# Talking to Pseudoazurin: How a Small Helical Binder Meets Its Target

Our target is pseudoazurin.

Target sequence: MMSTDPNDPSVAMSFVPAFLKIEKGDTVIFEATQKGHNSATKKGMLPDGAKKWNGRINKSIEVTFDTDGTYGYFCVPHYSVGMVGLILVGDYSVNLEEARKVKQRGKAKKAFNALFEQADALK

Starting binder: SKKLSVLKRMLDFAEYLKGQGLLDEEYKDFLDVVEENADELTDEFAEAAEYGLKEYEEVFAEKARAAQ

Structure prediction before any mutation:
Amino acid sequence: MMSTDPNDPSVAMSFVPAFLKIEKGDTVIFEATQKGHNSATKKGMLPDGAKKWNGRINKSIEVTFDTDGTYGYFCVPHYSVGMVGLILVGDYSVNLEEARKVKQRGKAKKAFNALFEQADALK
Amino acid sequence: SKKLSVLKRMLDFAEYLKGQGLLDEEYKDFLDVVEENADELTDEFAEAAEYGLKEYEEVFAEKARAAQ
């Protein structure tokens, strides 16, 4: 979900939740609760055979996950302020390390590092 | 195409900001992530990038006036 928490300005540009563990066949809705956001797959951060997504700015998008793996995504306008997310589907280990190795920049690097720490805690 | 037009505008704005001493890390990171996806740009991606560019243009226009 693409939203801002009015009670915590530090969540102003974030997906809520930014970290999800789901099962194959599950559907995630990226809801456009506030203006200025979209959700798009980050290059290199999806398992082989999975479909990329690129939601239109200000529009909700629904994604069904039929392929096990680790999926990294971001808000195109707000990548540089760390608006990123990670979805783990089923046997996410199949591409976890490949996804981890994708180069990230600035605040997005810190945000993804924290997300991968959460993934590592599930092991 | 629309995607190439947006990327060109973003690159031009980076040069403008550099000349003004206003180019910062956040804009560079925004430009870089868009450039990294240039081969996979769709109309939806270009639209989102344009939205971000307009946000940055508004912010930096105010900074440029304040710096006069």

Every structure and every change in binding described here is computed by a model that scores predicted interfaces; none of it is measured.

## Helices 2 and 3 against the target's loops

We begin on helix 2 of the binder, with E26R, D32E and V33T together. Glu26 makes a backbone hydrogen bond to the target's Ser80 and a salt bridge with its Lys107. Asp32 pairs with the target's Arg105, and Val33 nestles against Lys42, Phe74 and Tyr79. How does the variant do? It brings a predicted loss, so the starting design stays. Glu32 still pairs with Arg105, but Arg26 has no salt bridge and Thr33 no longer reaches Lys42. One likely contributor is the positive charge now placed near Lys107, though the mutations come as a set and none can be blamed alone.

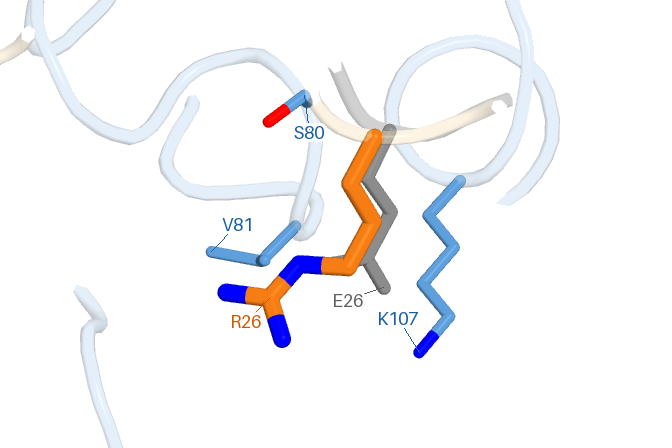
Close-up of E26R, with the old side chain in gray, the new one in orange and the target's Ser80, Val81 and Lys107 in blue. Each close-up shows one of several predicted models, with close polar atoms joined by dashes; some don't hold up in repeat predictions, and the text doesn't count them.

Now helix 3, with E44K, F45E and Y56D. Glu44 rests on the target's Arg56, Phe45 covers Asn54 and Val76, and Tyr56 hydrogen-bonds to Ser80. Predicted binding is far weaker, and the start remains the best design so far. The model can no longer place these side chains on the target with any confidence, so there are no new contacts to read. A plausible reason is that Glu45 puts a charge where a greasy ring had covered Val76, but the other two changes may share the damage.

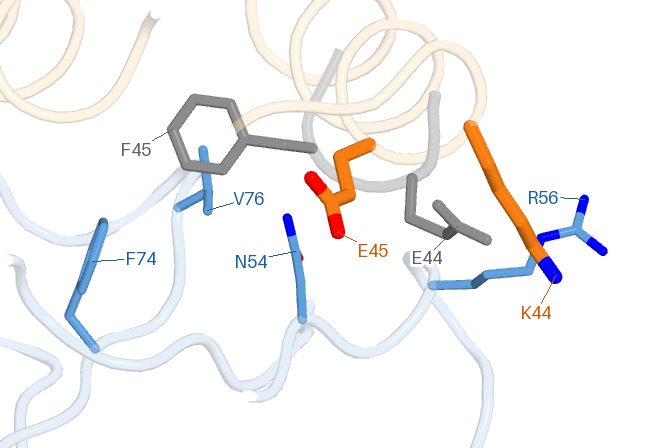
Close-up of F45E and E44K, with the variant laid onto the earlier design's pose and the target's Asn54, Arg56, Phe74 and Val76 shown.

The next variant combines D32N on helix 2, E40D in the loop that follows, and Y51F on helix 3. Asp32 has its salt bridge with the target's Arg105, Glu40 has one with Lys52, and Tyr51 lies against Gly36 and Ile57. Predicted binding hardly moves, and the start is kept. Asn32 still touches Arg105 but gives up the salt bridge, while Asp40 holds on to Lys52. Phe51 keeps both of its neighbors and adds Pro77, which suggests that the aromatic ring matters more here than the hydroxyl.

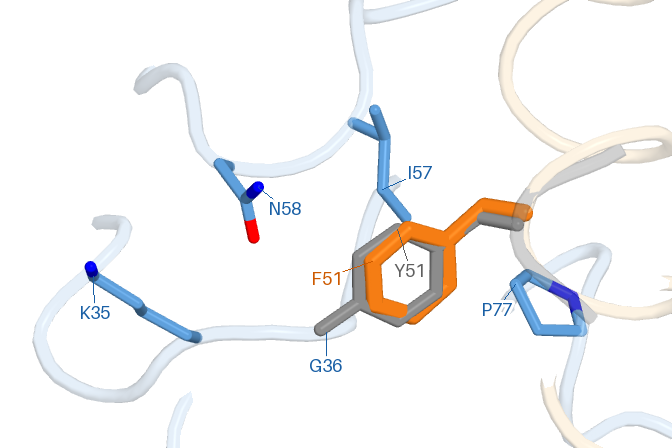
Close-up of Y51F beside the target's Lys35, Gly36, Ile57, Asn58 and Pro77.

Back to Val33, this time made larger: V33F, with E26D on the same helix and F45M on helix 3. The old contacts are familiar: Val33 on Lys42, Phe74 and Tyr79; Glu26 with Ser80 and Lys107; Phe45 on Asn54 and Val76. The variant is predicted to diminish binding, and it is set aside. Phe33 loses Lys42, Met45 keeps both of its partners, and Asp26 keeps Lys107 but not the backbone bond to Ser80. Nearby, the binder's Glu40 trades its salt bridge with Lys52 for one with Lys43, and Tyr56 loses its hydrogen bond to Ser80. Perhaps the bulkier Phe33 fits poorly and shifts its surroundings, but the variant doesn't isolate it.

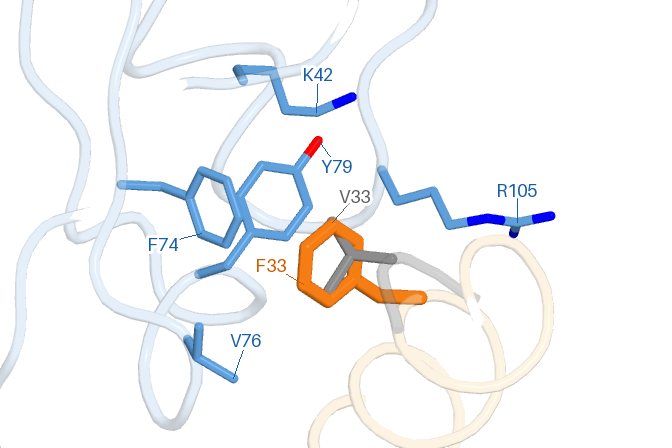
Close-up of V33F with the target's Lys42, Phe74, Val76, Tyr79 and Arg105.

Suppose we leave Glu26 alone. This variant repeats V33F and F45M and adds A67L, far along helix 3, where Ala67 has no steady contact with the target. Again there is a predicted loss, and the start stands. Phe33 and Met45 make the same contacts as before, Leu67 finds no partner, and Glu40 again turns from Lys52 to Lys43. The backbone bond from Glu26 to Ser80 disappears even though residue 26 is unchanged. So E26D is not needed for the setback; the shared pair, V33F and F45M, is the likelier source, without telling us which of the two matters more.

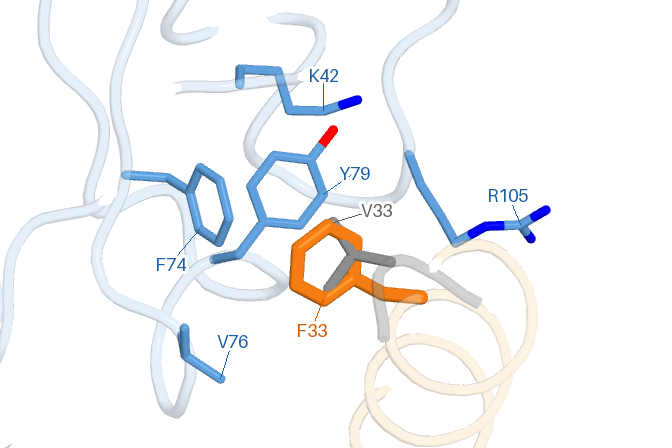
Close-up of V33F, here in the variant with F45M and A67L, with the target's Lys42, Phe74, Val76, Tyr79 and Arg105.

## From Lys107 across to Ile57

What is the salt bridge to Lys107 worth? Here E26N removes the charge from residue 26, alongside K18E on helix 1, where Lys18 has no steady contact with the target. Predicted binding stays about level, so the start is not replaced. Asn26 keeps the backbone bond to Ser80 and loses the salt bridge, while Glu18 still touches nothing. The inference is that the charge pair with Lys107 contributes little, unless K18E hides a small cost.

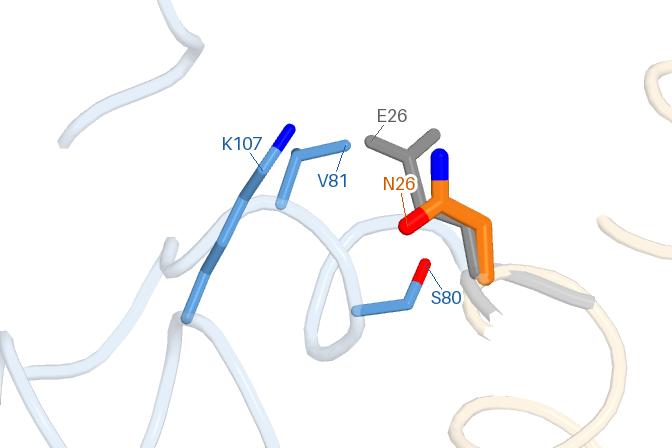
Close-up of E26N near the target's Ser80, Val81 and Lys107.

On helix 3, we take A49T with Y51E. Ala49 only grazes the target's Val76, and Tyr51 covers Gly36 and Ile57. Predicted binding is weaker, and the start remains in place. Thr49 grazes Val76 just as Ala49 did. Glu51 keeps Ile57 but loses Gly36, and on helix 2 the backbone bond from Glu26 to Ser80 and the contact of Phe30 with Pro77 both vanish. A charged side chain is probably a poor partner for greasy Ile57, where an aromatic ring had been.

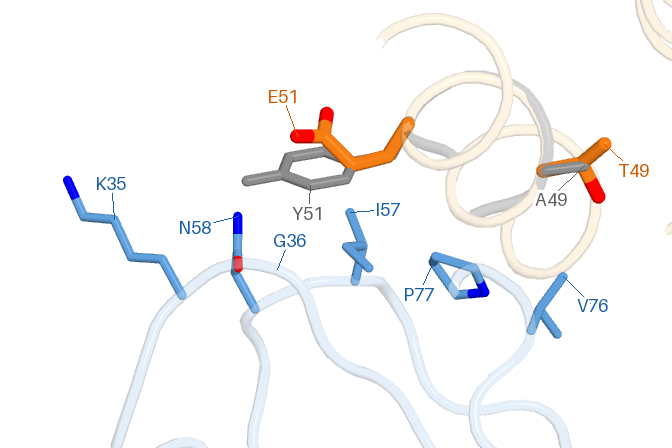
Close-up of Y51E and A49T with the target's Lys35, Gly36, Ile57, Asn58, Val76 and Pro77.

## The lysine edge and the Val76 patch

Now two helix 2 mutations, E25K and N37E. Glu25 has no steady contact with the target, and Asn37 lies only lightly against Lys43 and Phe74. This variant is predicted to boost binding, and both mutations are carried forward in the new best design so far. Glu37 forms a salt bridge with Lys42, hydrogen-bonds to the backbone of Lys43, and settles more firmly on Lys43 and Phe74. Lys25 merely brushes Gly106. The likely reason is a negative charge arriving beside two lysines, though E25K is never tested apart from it.

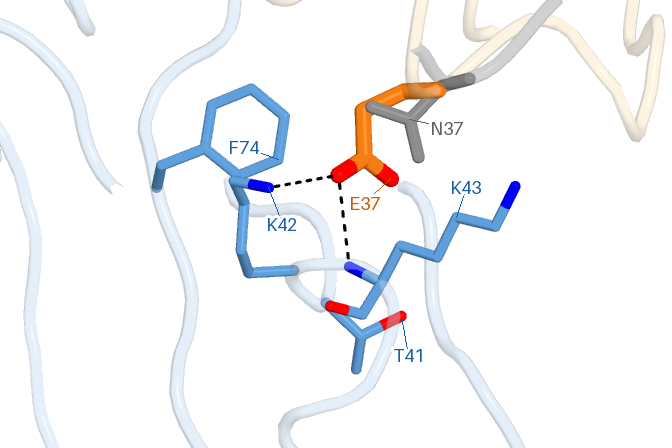
Close-up of N37E with the target's Thr41, Lys42, Lys43 and Phe74.

With that design as the base, we enlarge two small side chains: V34M on helix 2 and A48L on helix 3. Val34 skims the target's Val76, and Ala48 sits on Ile57 and Val76. The result is a predicted loss, and the base is unchanged. Yet Met34 now rests squarely on Val76, Leu48 adds Asn38, and the binder's Glu40, Leu41 and Glu44 all gain contacts. Against that, Val33 lets go of Lys42 and Phe74, and Asp39 loses its salt bridge with Lys43. Perhaps the added bulk disturbs the neighbors; more contact at the mutated site is evidently not enough.

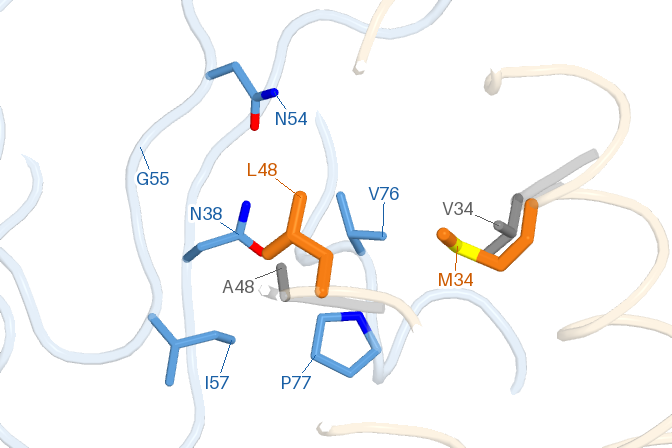
Close-up of A48L and V34M with the target's Asn38, Asn54, Gly55, Ile57, Val76 and Pro77.

Staying on helix 2, we try E26K and F30Y. Glu26 has its backbone bond to Ser80 and its salt bridge with Lys107, and Phe30 lies on Pro77. Predicted binding drops, and the variant is dropped too. Lys26 keeps the backbone bond but not the salt bridge, Tyr30 touches Val76 as well as Pro77, and Asp29 leaves Ser80. Like Arg26 earlier, Lys26 brings a positive charge close to Lys107, a likely handicap, although F30Y may contribute.

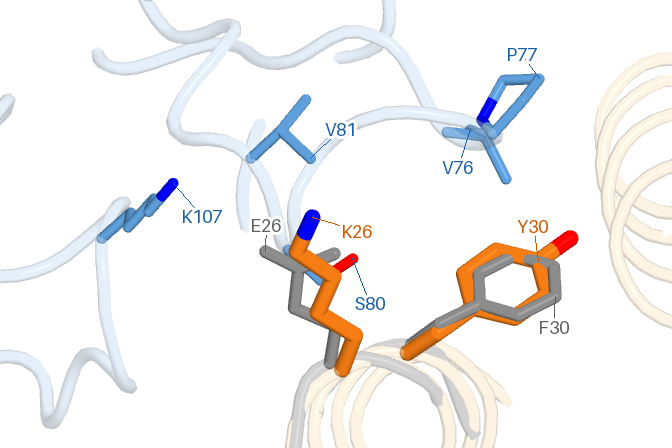
Close-up of E26K and F30Y with the target's Val76, Pro77, Ser80, Val81 and Lys107.

## Pro77, Ser80 and the charged loop

On helix 3, G52I comes with Y56E. Gly52 skims the target's Pro77, and Tyr56 hydrogen-bonds to Ser80. There is a large predicted loss, and the best design so far holds its place. The model offers no reliable placement for either new side chain. Ile52 is much bulkier than glycine and may crowd Pro77, but Glu56 introduces a charge at the same time, so the cause stays open.

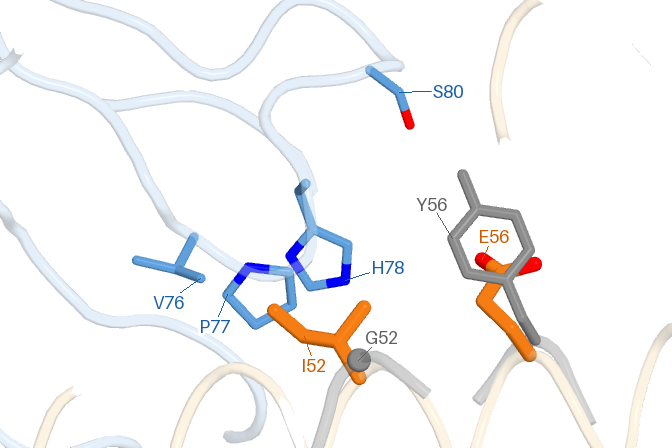
Close-up of G52I and Y56E, with the variant laid onto the earlier design's pose and the target's Val76, Pro77, His78 and Ser80 shown.

Next come E36Q and E37D on helix 2, with E44N on helix 3. Glu36 bridges the target's Lys42 and Arg105, Glu37 is the newcomer that holds Lys42 and Lys43, and Glu44 sits on Arg56. Predicted binding is essentially unchanged, so the base stays. Gln36 loses both salt bridges and only grazes its surroundings. Asp37 keeps its salt bridge and its bond to the Lys43 backbone but no longer reaches Phe74. Asn44 gains a hydrogen bond to the backbone of Asn54 and still touches Arg56. The new polar contacts at 44 may offset the charge lost at 36.

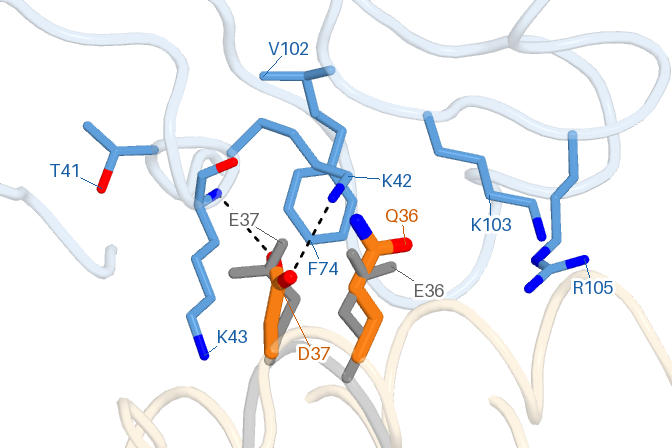
Close-up of E37D and E36Q with the target's Thr41, Lys42, Lys43, Phe74, Val102, Lys103 and Arg105.

Tyr51 returns in a variant with Y51Q and G52A. The tyrosine covers the target's Gly36 and Ile57, and Gly52 skims Pro77. Predicted binding is far weaker, and nothing is carried forward. Gln51 has no steady contact left. Ala52 does sit on Pro77, but on helix 2 Glu26 and Asp29 lose Ser80, and Phe30 loses Pro77. Losing the aromatic ring fits the result, as it does for Glu51, while Phe51, which keeps the ring, comes with no clear change. G52A could still play a part.

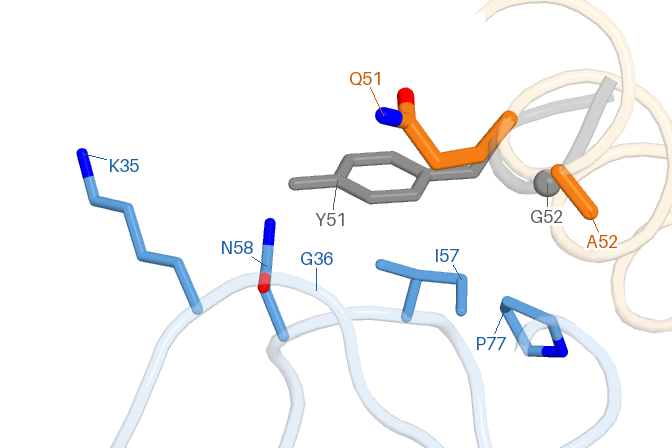
Close-up of Y51Q and G52A with the target's Lys35, Gly36, Ile57, Asn58 and Pro77.

## Helix 2, from Ser80 to Lys52

Here is a gentler change at residue 26: E26D, with Y16E on helix 1. Glu26 has its two usual partners, and Tyr16 has no steady contact with the target. Predicted binding is about the same, and the best design so far is retained. Asp26 keeps both the backbone bond to Ser80 and the salt bridge with Lys107, and Glu16 still touches nothing. The charge is the same and the contacts are too, which fits the flat result.

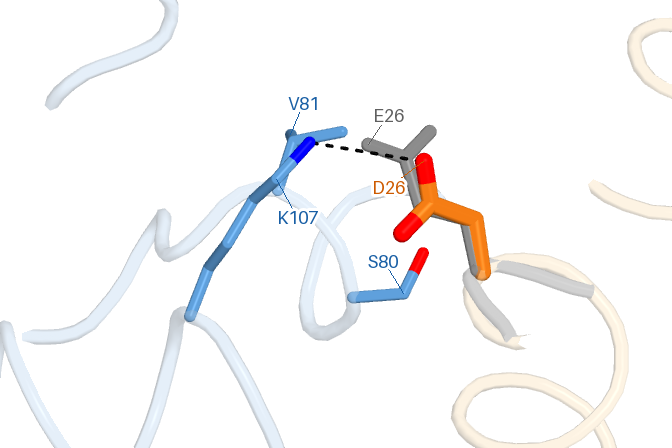
Close-up of E26D with the target's Ser80, Val81 and Lys107.

Three helix 2 positions change together in F30M, E36I and E37D. Phe30 rests on the target's Pro77, Glu36 pairs with Lys42 and Arg105, and Glu37 holds Lys42 and Lys43. Predicted binding is weaker, and the base survives. Met30 keeps Pro77. Ile36 just grazes Arg105, and Asp37 swaps its lysine partners for a salt bridge with Arg105. On helix 3, Tyr56 loses its bond to Ser80. A greasy isoleucine among positive charges is a likely weakness, but F30M is not separated from it.

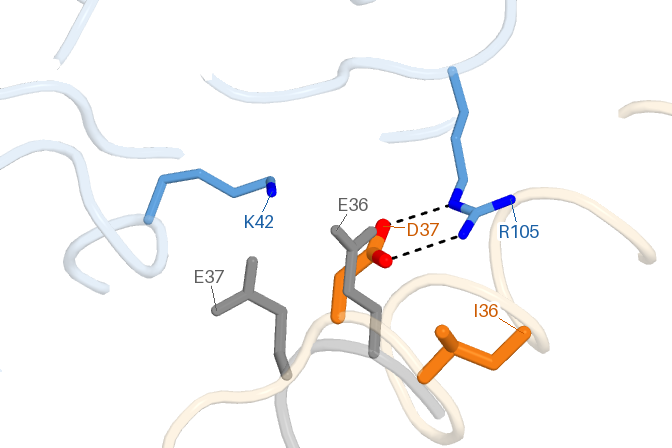
Close-up of E37D and E36I, with the old binder laid onto the new pose and the target's Lys42 and Arg105 shown.

Consider E26P on helix 2, with Y56F and K63R on helix 3. Glu26 offers its backbone bond to Ser80 and its salt bridge to Lys107, Tyr56 hydrogen-bonds to Ser80, and Lys63 has no steady contact. The variant shows a predicted gain, and all three mutations join the best design so far. Oddly, the listed contacts shrink: Pro26 and Phe56 only graze Ser80, Phe56 also skims Pro77, and Arg63 touches nothing. Phe30 shifts from Pro77 to Val76. These contacts don't explain the gain, and nothing shows which mutation drives it.

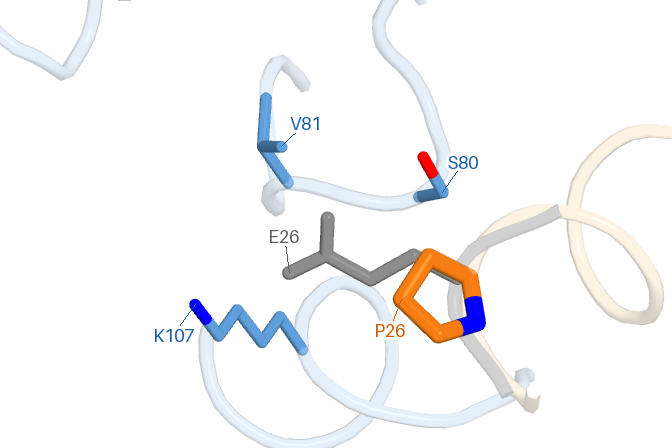
Close-up of E26P with the target's Ser80, Val81 and Lys107.

On this new base we try V34L on helix 2 and E40D in the loop. Val34 skims the target's Val76, while Glu40 both touches Lys52 and forms a salt bridge with it. Predicted binding is weaker, and the base is kept. Leu34 now sits firmly on Val76, and Asp40 keeps the salt bridge but loses the broader contact. Meanwhile Phe30 loses Val76 and Val33 loses Phe74. As with Met34, a larger residue at 34 may gain its own contact at its neighbors' expense.

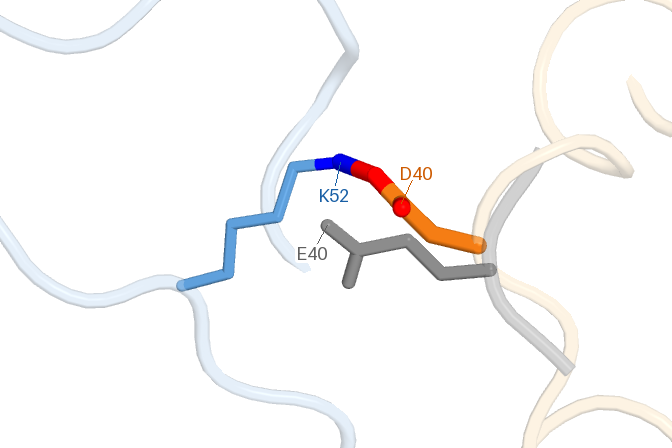
Close-up of E40D with the target's Lys52.

That completes the series. The overall best design carries E25K, E26P, N37E, Y56F and K63R, and its predicted binding is far stronger than the start's.

Final design: SKKLSVLKRMLDFAEYLKGQGLLDKPYKDFLDVVEEEADELTDEFAEAAEYGLKEFEEVFAERARAAQ

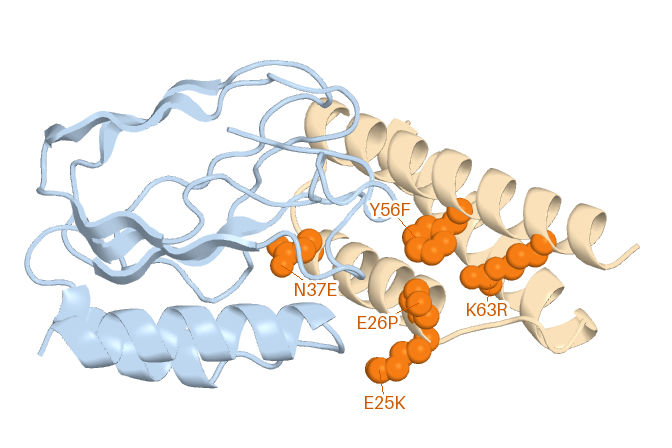
The whole final complex, with the target in pale blue, the binder in pale orange, and the side chains that differ from the start as orange spheres.

## What this target wants from a binder

The target presents greasy ground, Ile57, Phe74, Val76 and Pro77, flanked by positive charge from Lys42, Lys43, Lys52, Arg56 and Arg105. The predictions favor a binder that matches both.

For the greasy part, they favor an aromatic residue at 51: phenylalanine is tolerated there, while the variants with glutamate or glutamine do worse. Valine at 33 looks well sized, since the variants with threonine or phenylalanine all lose ground. Phenylalanine at 45 and 30 is the safer choice, though its replacements are never tested alone. Small residues at 34 and 48 also seem wise, because variants that enlarge them gain local contact and still fall back.

For the charged part, glutamate at 37 is the best-supported addition, and aspartate there gives mixed results in company. Acidic residues at 36 and 40 suit their basic neighbors, but they are not strictly required in the form seen here: glutamine at 36 is tolerated in one combination, and aspartate at 40 in one of two.

Near Ser80 and Lys107, residue 26 is forgiving of asparagine, aspartate and, in the best design, proline, whereas both variants with a positive charge there do worse. At 56, phenylalanine appears in the best design, while both variants with an acid there are predicted to bind far more weakly. What to avoid, then, is a charge in the greasy patch, a positive charge facing the target's lysines, and extra bulk where the fit is already close.